The surface this binder covers belongs to an Hpt domain-containing protein from Alphaproteobacteria. It is mostly helical, with a stretch of small and nonpolar side chains bordered by arginines, glutamates and a histidine. The binder is a 90-residue minibinder that lays its first two helices across this face. Every structure here is computed, so each effect on binding is a prediction, not a measurement.

Here is the target: MTTQNSARSDLPPALQKAIEETRLRFIETVCGRLPEVEALHIEILRNPADVEAQKKLSFIVHRLSGIAATVGYPELGATAAEIEGILAQFDQSADVKDILTGQVETLLDHMEDAIIDAS

And here is the starting design, our current lead: SEEERELEQAKKDAKVVFDYLKESIEEAAKYSKNFDKEIVENKLELSKEIIEKFKKHSGVESEELDELLEKYFEELKEMLIKVLKEKEAQ

Structure prediction before any mutation:
């Protein structure tokens, strides 16, 4: 039983259905992106100067942050936005790298939770 | 009439749709580190999708409801453009 992102009973039924249908499409995107985010996270950990991996991750989190809150996953969206902000900073210290690692792990947890909530 | 009651309920529900989407835009503006034209376009597309699906599931077909929903969509668009301009000025 999930307690996260249950249908909001205080919203009109037609709106609930609209959000639910849109959310299901978002979950398909999350399912497809989850392995890619994991792989990019590992690539950046191994080679923090990998600009292409950083750009790919930045694109993914930018897209996730733009949709997630609207379909009922505000924490996923907020974490994605935070990661985008971290990636925008170049020549990062070890402290920024540690913060990025924690935030990507948190993002992965939110993505997995959303998939489980939808199933 | 029953049709008039269903329309008035749908109009009340349409206001809730607008408020929901408005809140979503306000949160995106707060959390986005790079609020750009792409975010505006994506939010407009998402808003239009939710509005269209709401209308479908409402079961109400009315020119008055269509005009109200179009008015709300334009208000959301103006809000997004205003946020974009404020972000570009910073």
């Amino acid at each position: 039983m999930t307690t996260q992102n249950s249908a909001r009973s205080d919203l009109p039924p037609a709106l609930q259905k609209a959000i639910e249908e849109t959310r299901l499409r978002f979950i398909e995107t999350v399912c497809g992106r989850l392995p890619e985010v994991e792989a990019l996270h590992i690539e950046i950990l191994r080679n923090p100067a990998d600009v292409e991996a950083q750009k790919k991750l930045s694109f993914i989190v930018h897209r996730l942050s733009g949709i997630a809150a609207t379909v009922g996953y505000p924490e996923l969206g907020a974490t994605a936005a935070e990661i985008e902000g971290i990636l925008a900073q170049f020549d990062q210290s070890a402290d920024v790298k540690d913060i990025l690692t924690g935030q990507v792990e948190t993002l992965l947890d939110h993505m997995e939770d959303a998939i489980i909530d939808a199933s | 009439s029953e049709e008039e009651r269903e329309l008035e309920q749908a109009k009340k529900d349409a206001k809730v749709v607008f408020d929901y989407l408005k809140e979503s835009i306000e949160e995106a503006a707060k959390y986005s580190k790079n609020f750009d034209k792409e975010i505006v376009e994506n939010k407009l597309e998402l808003s239009k999708e939710i509005i269209e699906k709401f209308k479908k599931h409402s079961g109400v077909e009315s020119e008055e409801l269509d005009e109200l929903l179009e008015k709300y969509f334009e208000e959301l668009k103006e809000m997004l453009i205003k946020v974009l301009k404020e972000k570009e000025a910073q």

We begin with tyrosine in place of binder Val16 and serine in place of Ile50, a candidate predicted to bind far worse. In the lead, Val16 rests on target Pro12 and Ile50 on target Thr22. The candidate has no reliable bound position, so we cannot see what becomes of either contact.

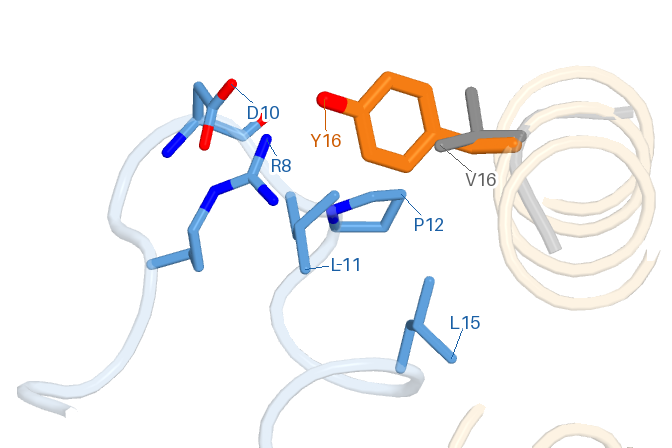
Tyrosine in place of Val16, overlaid on the lead's pose near target Pro12 and Leu15, with the old side chain gray, the new one orange and target residues blue. The close-ups each come from a single predicted structure, whose polar contacts are dashed; the text counts only contacts that most of the models share.

Next come serine in place of Asp36, tyrosine in place of Lys53 and phenylalanine in place of Ser58, together predicted to be very damaging. Lys53 lies against target Ala18 and Glu21, while Asp36 and Ser58 only graze target His62 and Ala14, respectively. The new rings may crowd the interface, but the modelled complex is too uncertain to tell.

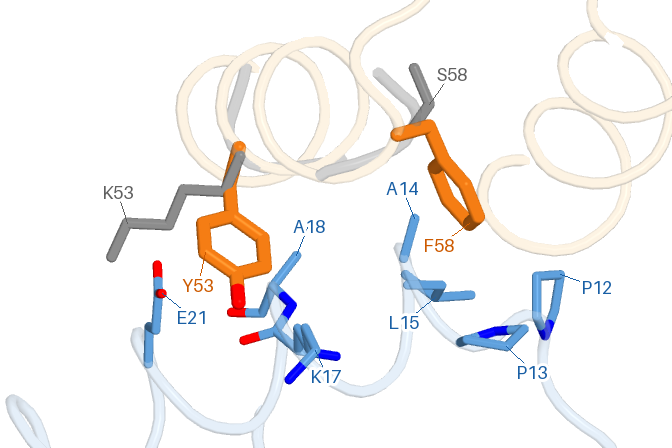
Tyrosine in place of Lys53 and phenylalanine in place of Ser58, overlaid on the lead's pose near target Ala14, Ala18 and Glu21.

With asparagine in place of Asp13, phenylalanine in place of Leu46 and methionine in place of Ile50, predicted binding is far worse. The original residues meet target Pro12, Thr70 and Thr22, in that order. Extra bulk on the second helix may fit poorly, though no dependable arrangement emerges to check.

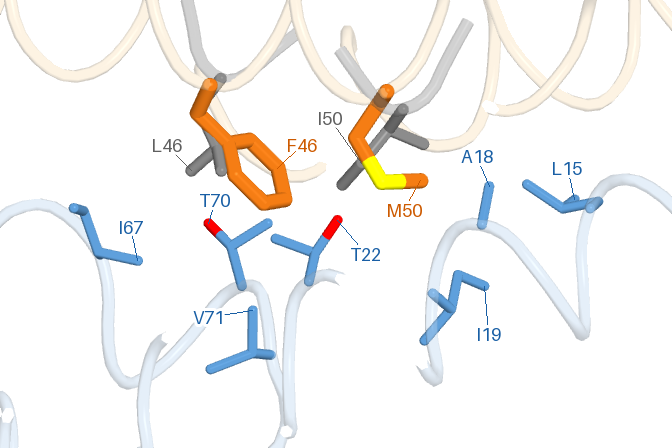
Phenylalanine in place of Leu46 and methionine in place of Ile50, near target Thr22 and Thr70.

Threonine in place of Ser24 and arginine in place of Glu38 are predicted to be tolerated. Position 24 trades a hydrogen bond to target Thr70 for packing against it, and position 38 touches target His62 with either charge. With no clear gain, we keep the current lead.

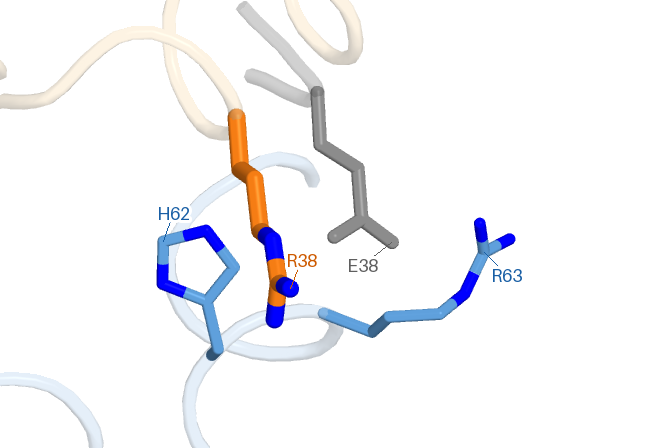
Arginine in place of Glu38, near target His62 and Arg63.

Now take asparagine in place of Asp13, arginine in place of Glu38 and proline in place of Ile50. This candidate is predicted to bind far worse. It cannot be placed with confidence, leaving the old contacts with target Pro12, His62 and Thr22 in doubt. Proline disrupts helices, which makes it a plausible suspect.

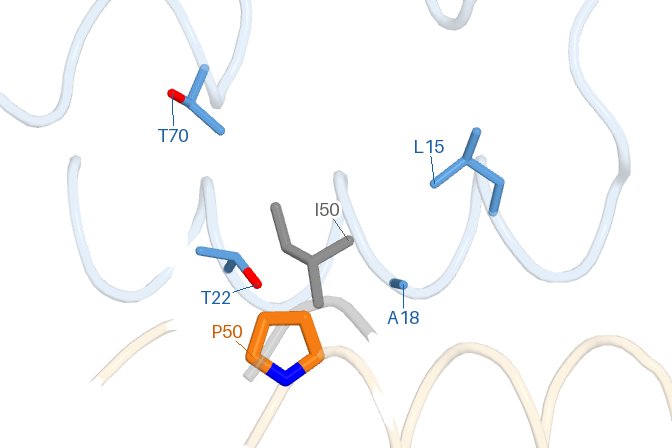
Proline in place of Ile50, overlaid on the lead's pose near target Ala18 and Thr22.

Valine in place of Tyr20, with lysine in place of Ile50, is predicted to be severely damaging. Tyr20 spans target Leu11, Leu15, Ile19 and Thr70, and hydrogen bonds to that threonine's backbone. We get no trustworthy complex, but valine probably lacks that reach, and lysine brings a charge to the spot facing target Thr22.

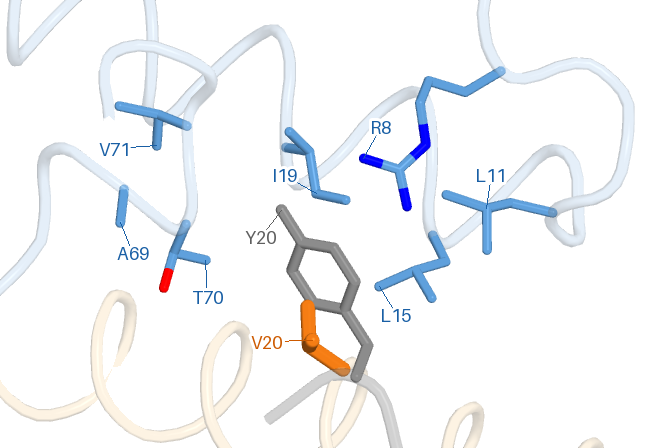
Valine in place of Tyr20, near target Leu11, Leu15, Ile19 and Thr70.

For leucine in place of Asp13, arginine in place of Lys33 and asparagine in place of Glu49, the prediction is far worse binding. In the lead, Asp13 touches target Pro12, while Lys33 and Glu49 form salt bridges with target Glu82 and Arg25. Neutral asparagine cannot keep the Arg25 bridge, a possible cause, although this candidate's placement is unresolved.

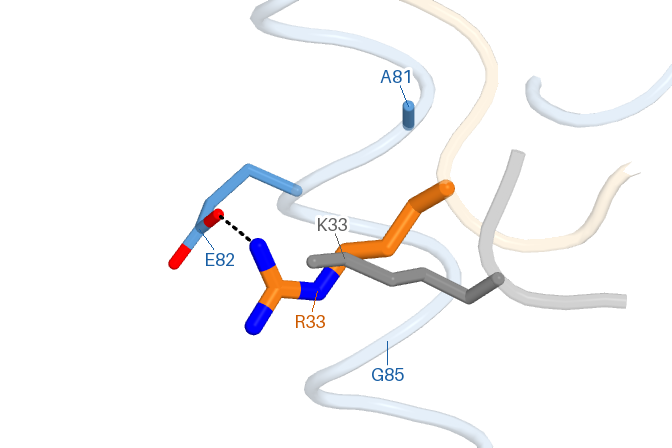
Arginine in place of Lys33, near target Ala81, Glu82 and Gly85.

Serine in place of Val16 and glutamate in place of Asn42 leave predicted binding about the same. Serine still meets target Pro12. Where Asn42 only brushes target Arg63, glutamate forms a salt bridge with it and leans on target Ile67. The added contacts bring no evident benefit, and the lead stands.

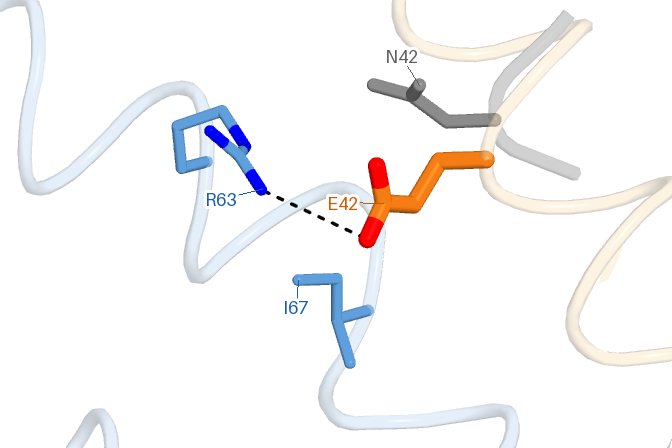
Glutamate in place of Asn42, near target Arg63 and Ile67.

A candidate with phenylalanine in place of Glu27 and valine in place of Leu46 is predicted to bind better. Glu27 has no steady partner, whereas the ring settles on target Ala69 and Pro74. Valine keeps target Thr70 and adds Ile67, and binder Tyr31 picks up target Ser65 and Gly77. Covering more nonpolar surface probably helps, though we cannot divide the credit. Both swaps enter the current lead.

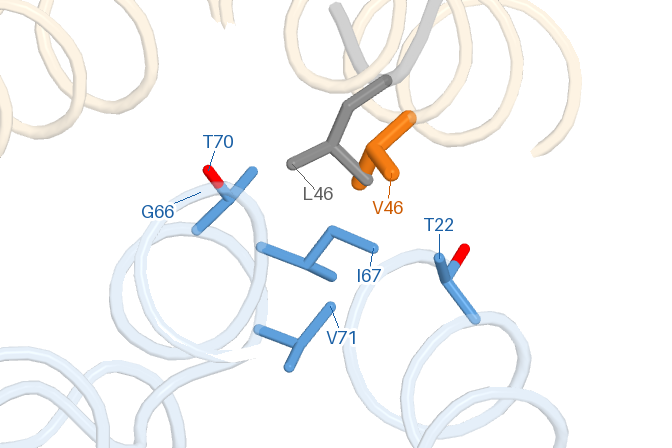
Valine in place of Leu46, near target Ile67 and Thr70.

On that background, glutamine in place of Glu38 and aspartate in place of Asn42 are predicted to be advantageous. The lead's salt bridge to target Arg63 moves from Glu38 to Asp42, while Gln38 lies against target His62 and Arg63. The charge may be better positioned this way. We carry both swaps forward.

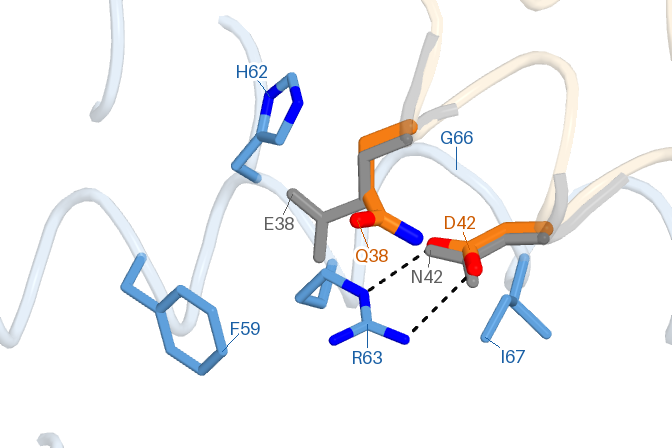
Glutamine in place of Glu38 and aspartate in place of Asn42, near target His62, Arg63 and Ile67.

Put isoleucine in place of Tyr20 and aspartate in place of Phe54, and the design is predicted to bind far worse. Of the tyrosine's target partners, isoleucine retains only Leu11. Aspartate still touches target Ala14 and Leu15, even hydrogen bonding to the Leu15 backbone, but sets a charge against nonpolar surface. Either change could be costly.

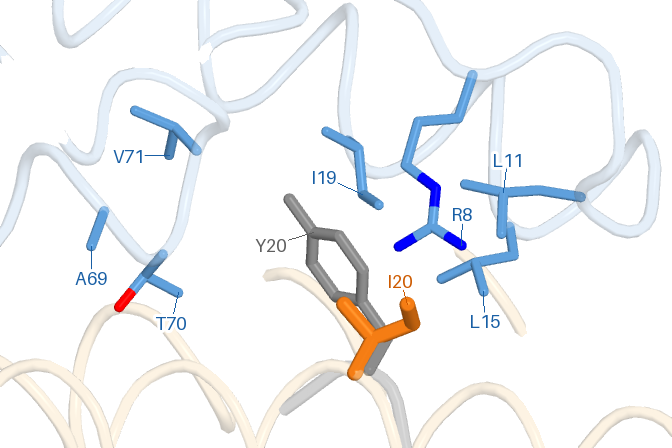
Isoleucine in place of Tyr20, near target Leu11, Leu15, Ile19 and Thr70.

Serine in place of Asp36 and histidine in place of Ile50 are predicted to be highly damaging. In the current lead, Asp36 hydrogen bonds to target His62 and Ile50 sits on target Thr22. A polar ring may suit the latter spot badly, but there is no credible bound structure to confirm it.

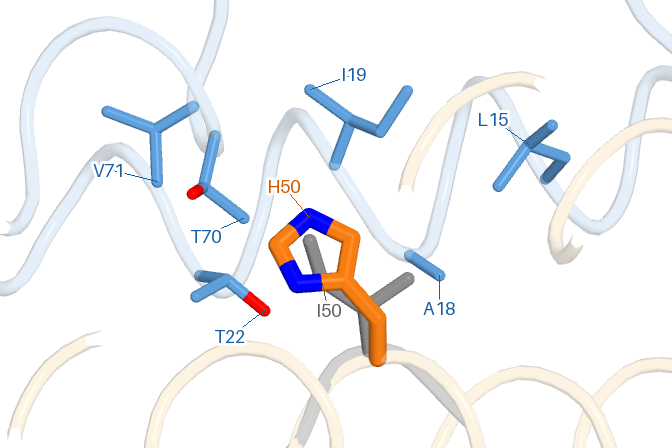
Histidine in place of Ile50, overlaid on the lead's pose near target Ala18, Ile19 and Thr22.

Then we have glutamate in place of Asp19, isoleucine in place of Tyr31 and glutamate in place of binder Lys82. The combination is predicted to bind better. Isoleucine gives up the tyrosine's packing and backbone hydrogen bond at target Ser65 but still covers target Gly77, Ala78 and Ala81, small residues that may suit a compact nonpolar partner. Binder Glu49 also gains contact with target Thr22. Positions 19 and 82 have no steady target contact before or after, so the contacts explain the gain only partly. All three swaps join the lead.

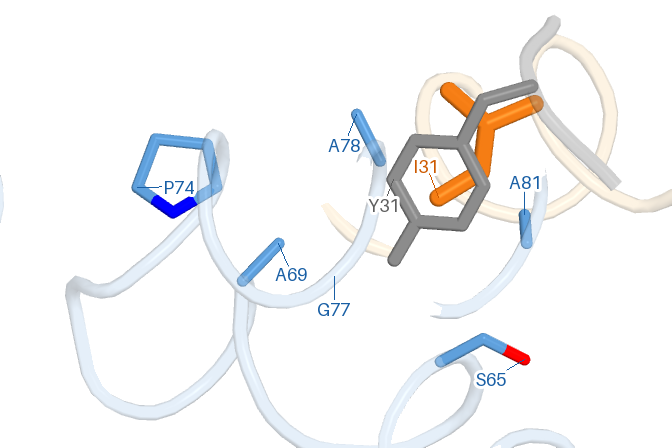
Isoleucine in place of Tyr31, near target Ser65, Gly77, Ala78 and Ala81.

Phenylalanine in place of Tyr20 and tyrosine in place of Phe27 are predicted to be tolerated. Both rings keep their packing partners, while a hydrogen bond to the target backbone disappears at Thr70 and another appears at Pro74. The changes may cancel, or the rings may matter more than their hydroxyls. The lead is unchanged.

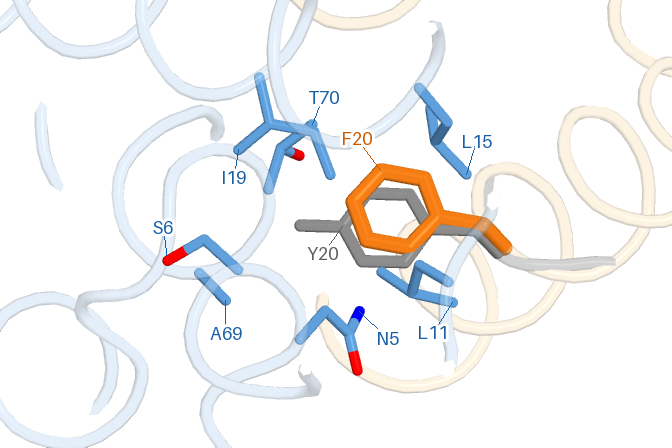
Phenylalanine in place of Tyr20, near target Leu11, Leu15, Ile19 and Thr70.

With asparagine in place of Asp42 and lysine in place of Glu49, the candidate is predicted to bind far worse. These swaps remove the acids paired with target Arg63 and Arg25, and lysine could repel Arg25. That reading rests on the lead, since the candidate finds no convincing position.

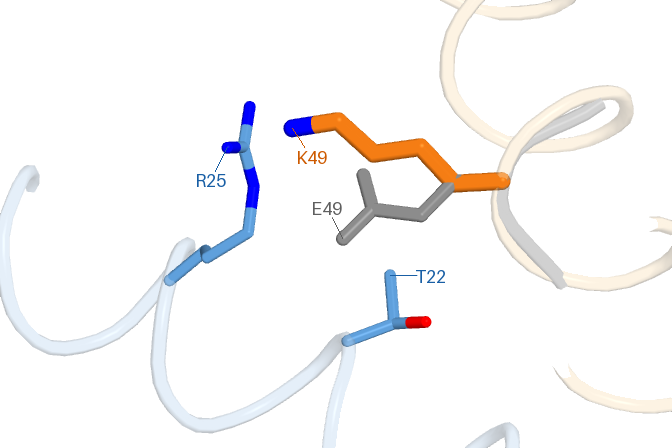
Lysine in place of Glu49, overlaid on the lead's pose near target Thr22 and Arg25.

Histidine in place of Asn34, tyrosine in place of Asp42 and tryptophan in place of Lys53 are predicted to be roughly neutral. Position 34 stays on target His62, and position 53 on target Ala18 and Glu21. Tyrosine loses the salt bridge but lies across target His62, Arg63 and Ile67, which may compensate. We stay with the current lead.

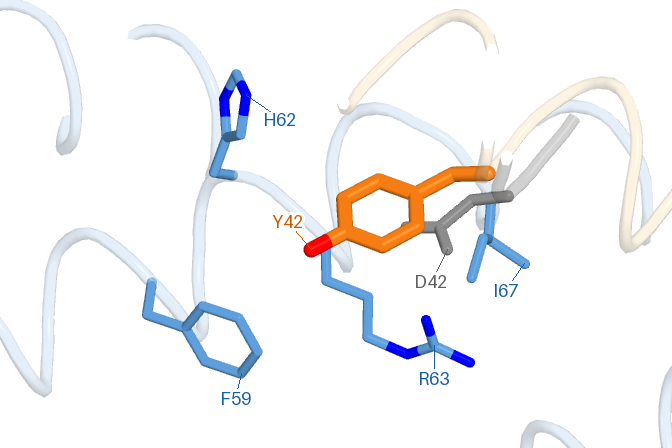
Tyrosine in place of Asp42, near target His62, Arg63 and Ile67.

Consider leucine in place of Val17, tyrosine in place of Ile39 and alanine in place of Asp42, a candidate predicted to bind worse. Leucine keeps target Leu15, although binder Tyr20 loses it. Tyr39 retains target His62 and Gly66 and adds packing and a backbone hydrogen bond at Ser65. Alanine scarcely reaches target Arg63, giving up the salt bridge and the Ile67 contact. The losses seem to outweigh the gains, and these swaps are left behind.

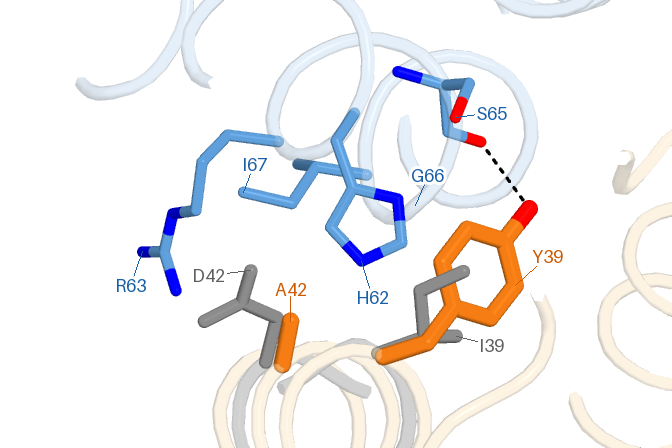
Tyrosine in place of Ile39 and alanine in place of Asp42, near target His62, Arg63, Ser65 and Ile67.

The best design overall therefore carries Glu19, Phe27, Ile31, Gln38, Asp42, Val46 and Glu82. It is predicted to bind far better than the start, with a confidently modelled interface.

Here is its sequence: SEEERELEQAKKDAKVVFEYLKESIEFAAKISKNFDKQIVEDKLEVSKEIIEKFKKHSGVESEELDELLEKYFEELKEMLIEVLKEKEAQ

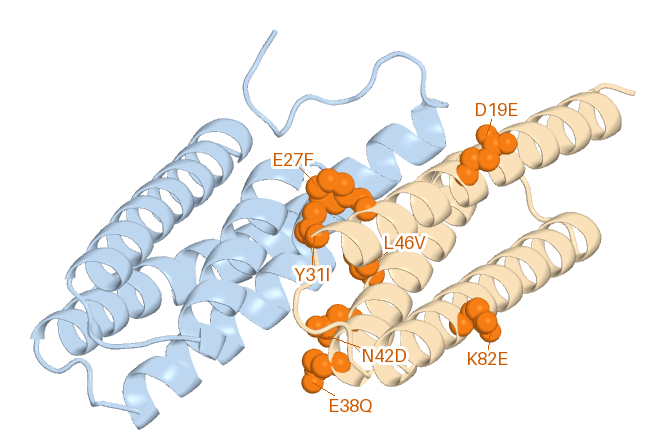
The whole final complex, with the target pale blue, the binder pale orange and the side chains that differ from the start as orange spheres.

So what does this target want? On the binder's first helix, the predictions favor an aromatic ring at position 20, spanning target Leu11, Leu15, Ile19 and Thr70, and another at 27, over target Ala69 and Pro74. At 31 they favor a compact nonpolar side chain against target Gly77, Ala78 and Ala81.

On the second helix, they favor glutamine at 38 with aspartate at 42 beside target His62 and Arg63, though a large ring at 42 appears acceptable. They also favor an acid at 49 for target Arg25, and nonpolar Val46, Ile50 and Phe54 against target Thr70, Thr22 and Leu15, respectively.

The predictions argue against losing the ring at 20, putting a charge at 54, trimming 42 to alanine or removing the acid at 49. Every candidate that replaces Ile50 is also predicted to bind far worse. Since all these swaps arrive in company, each preference is an inference from combinations.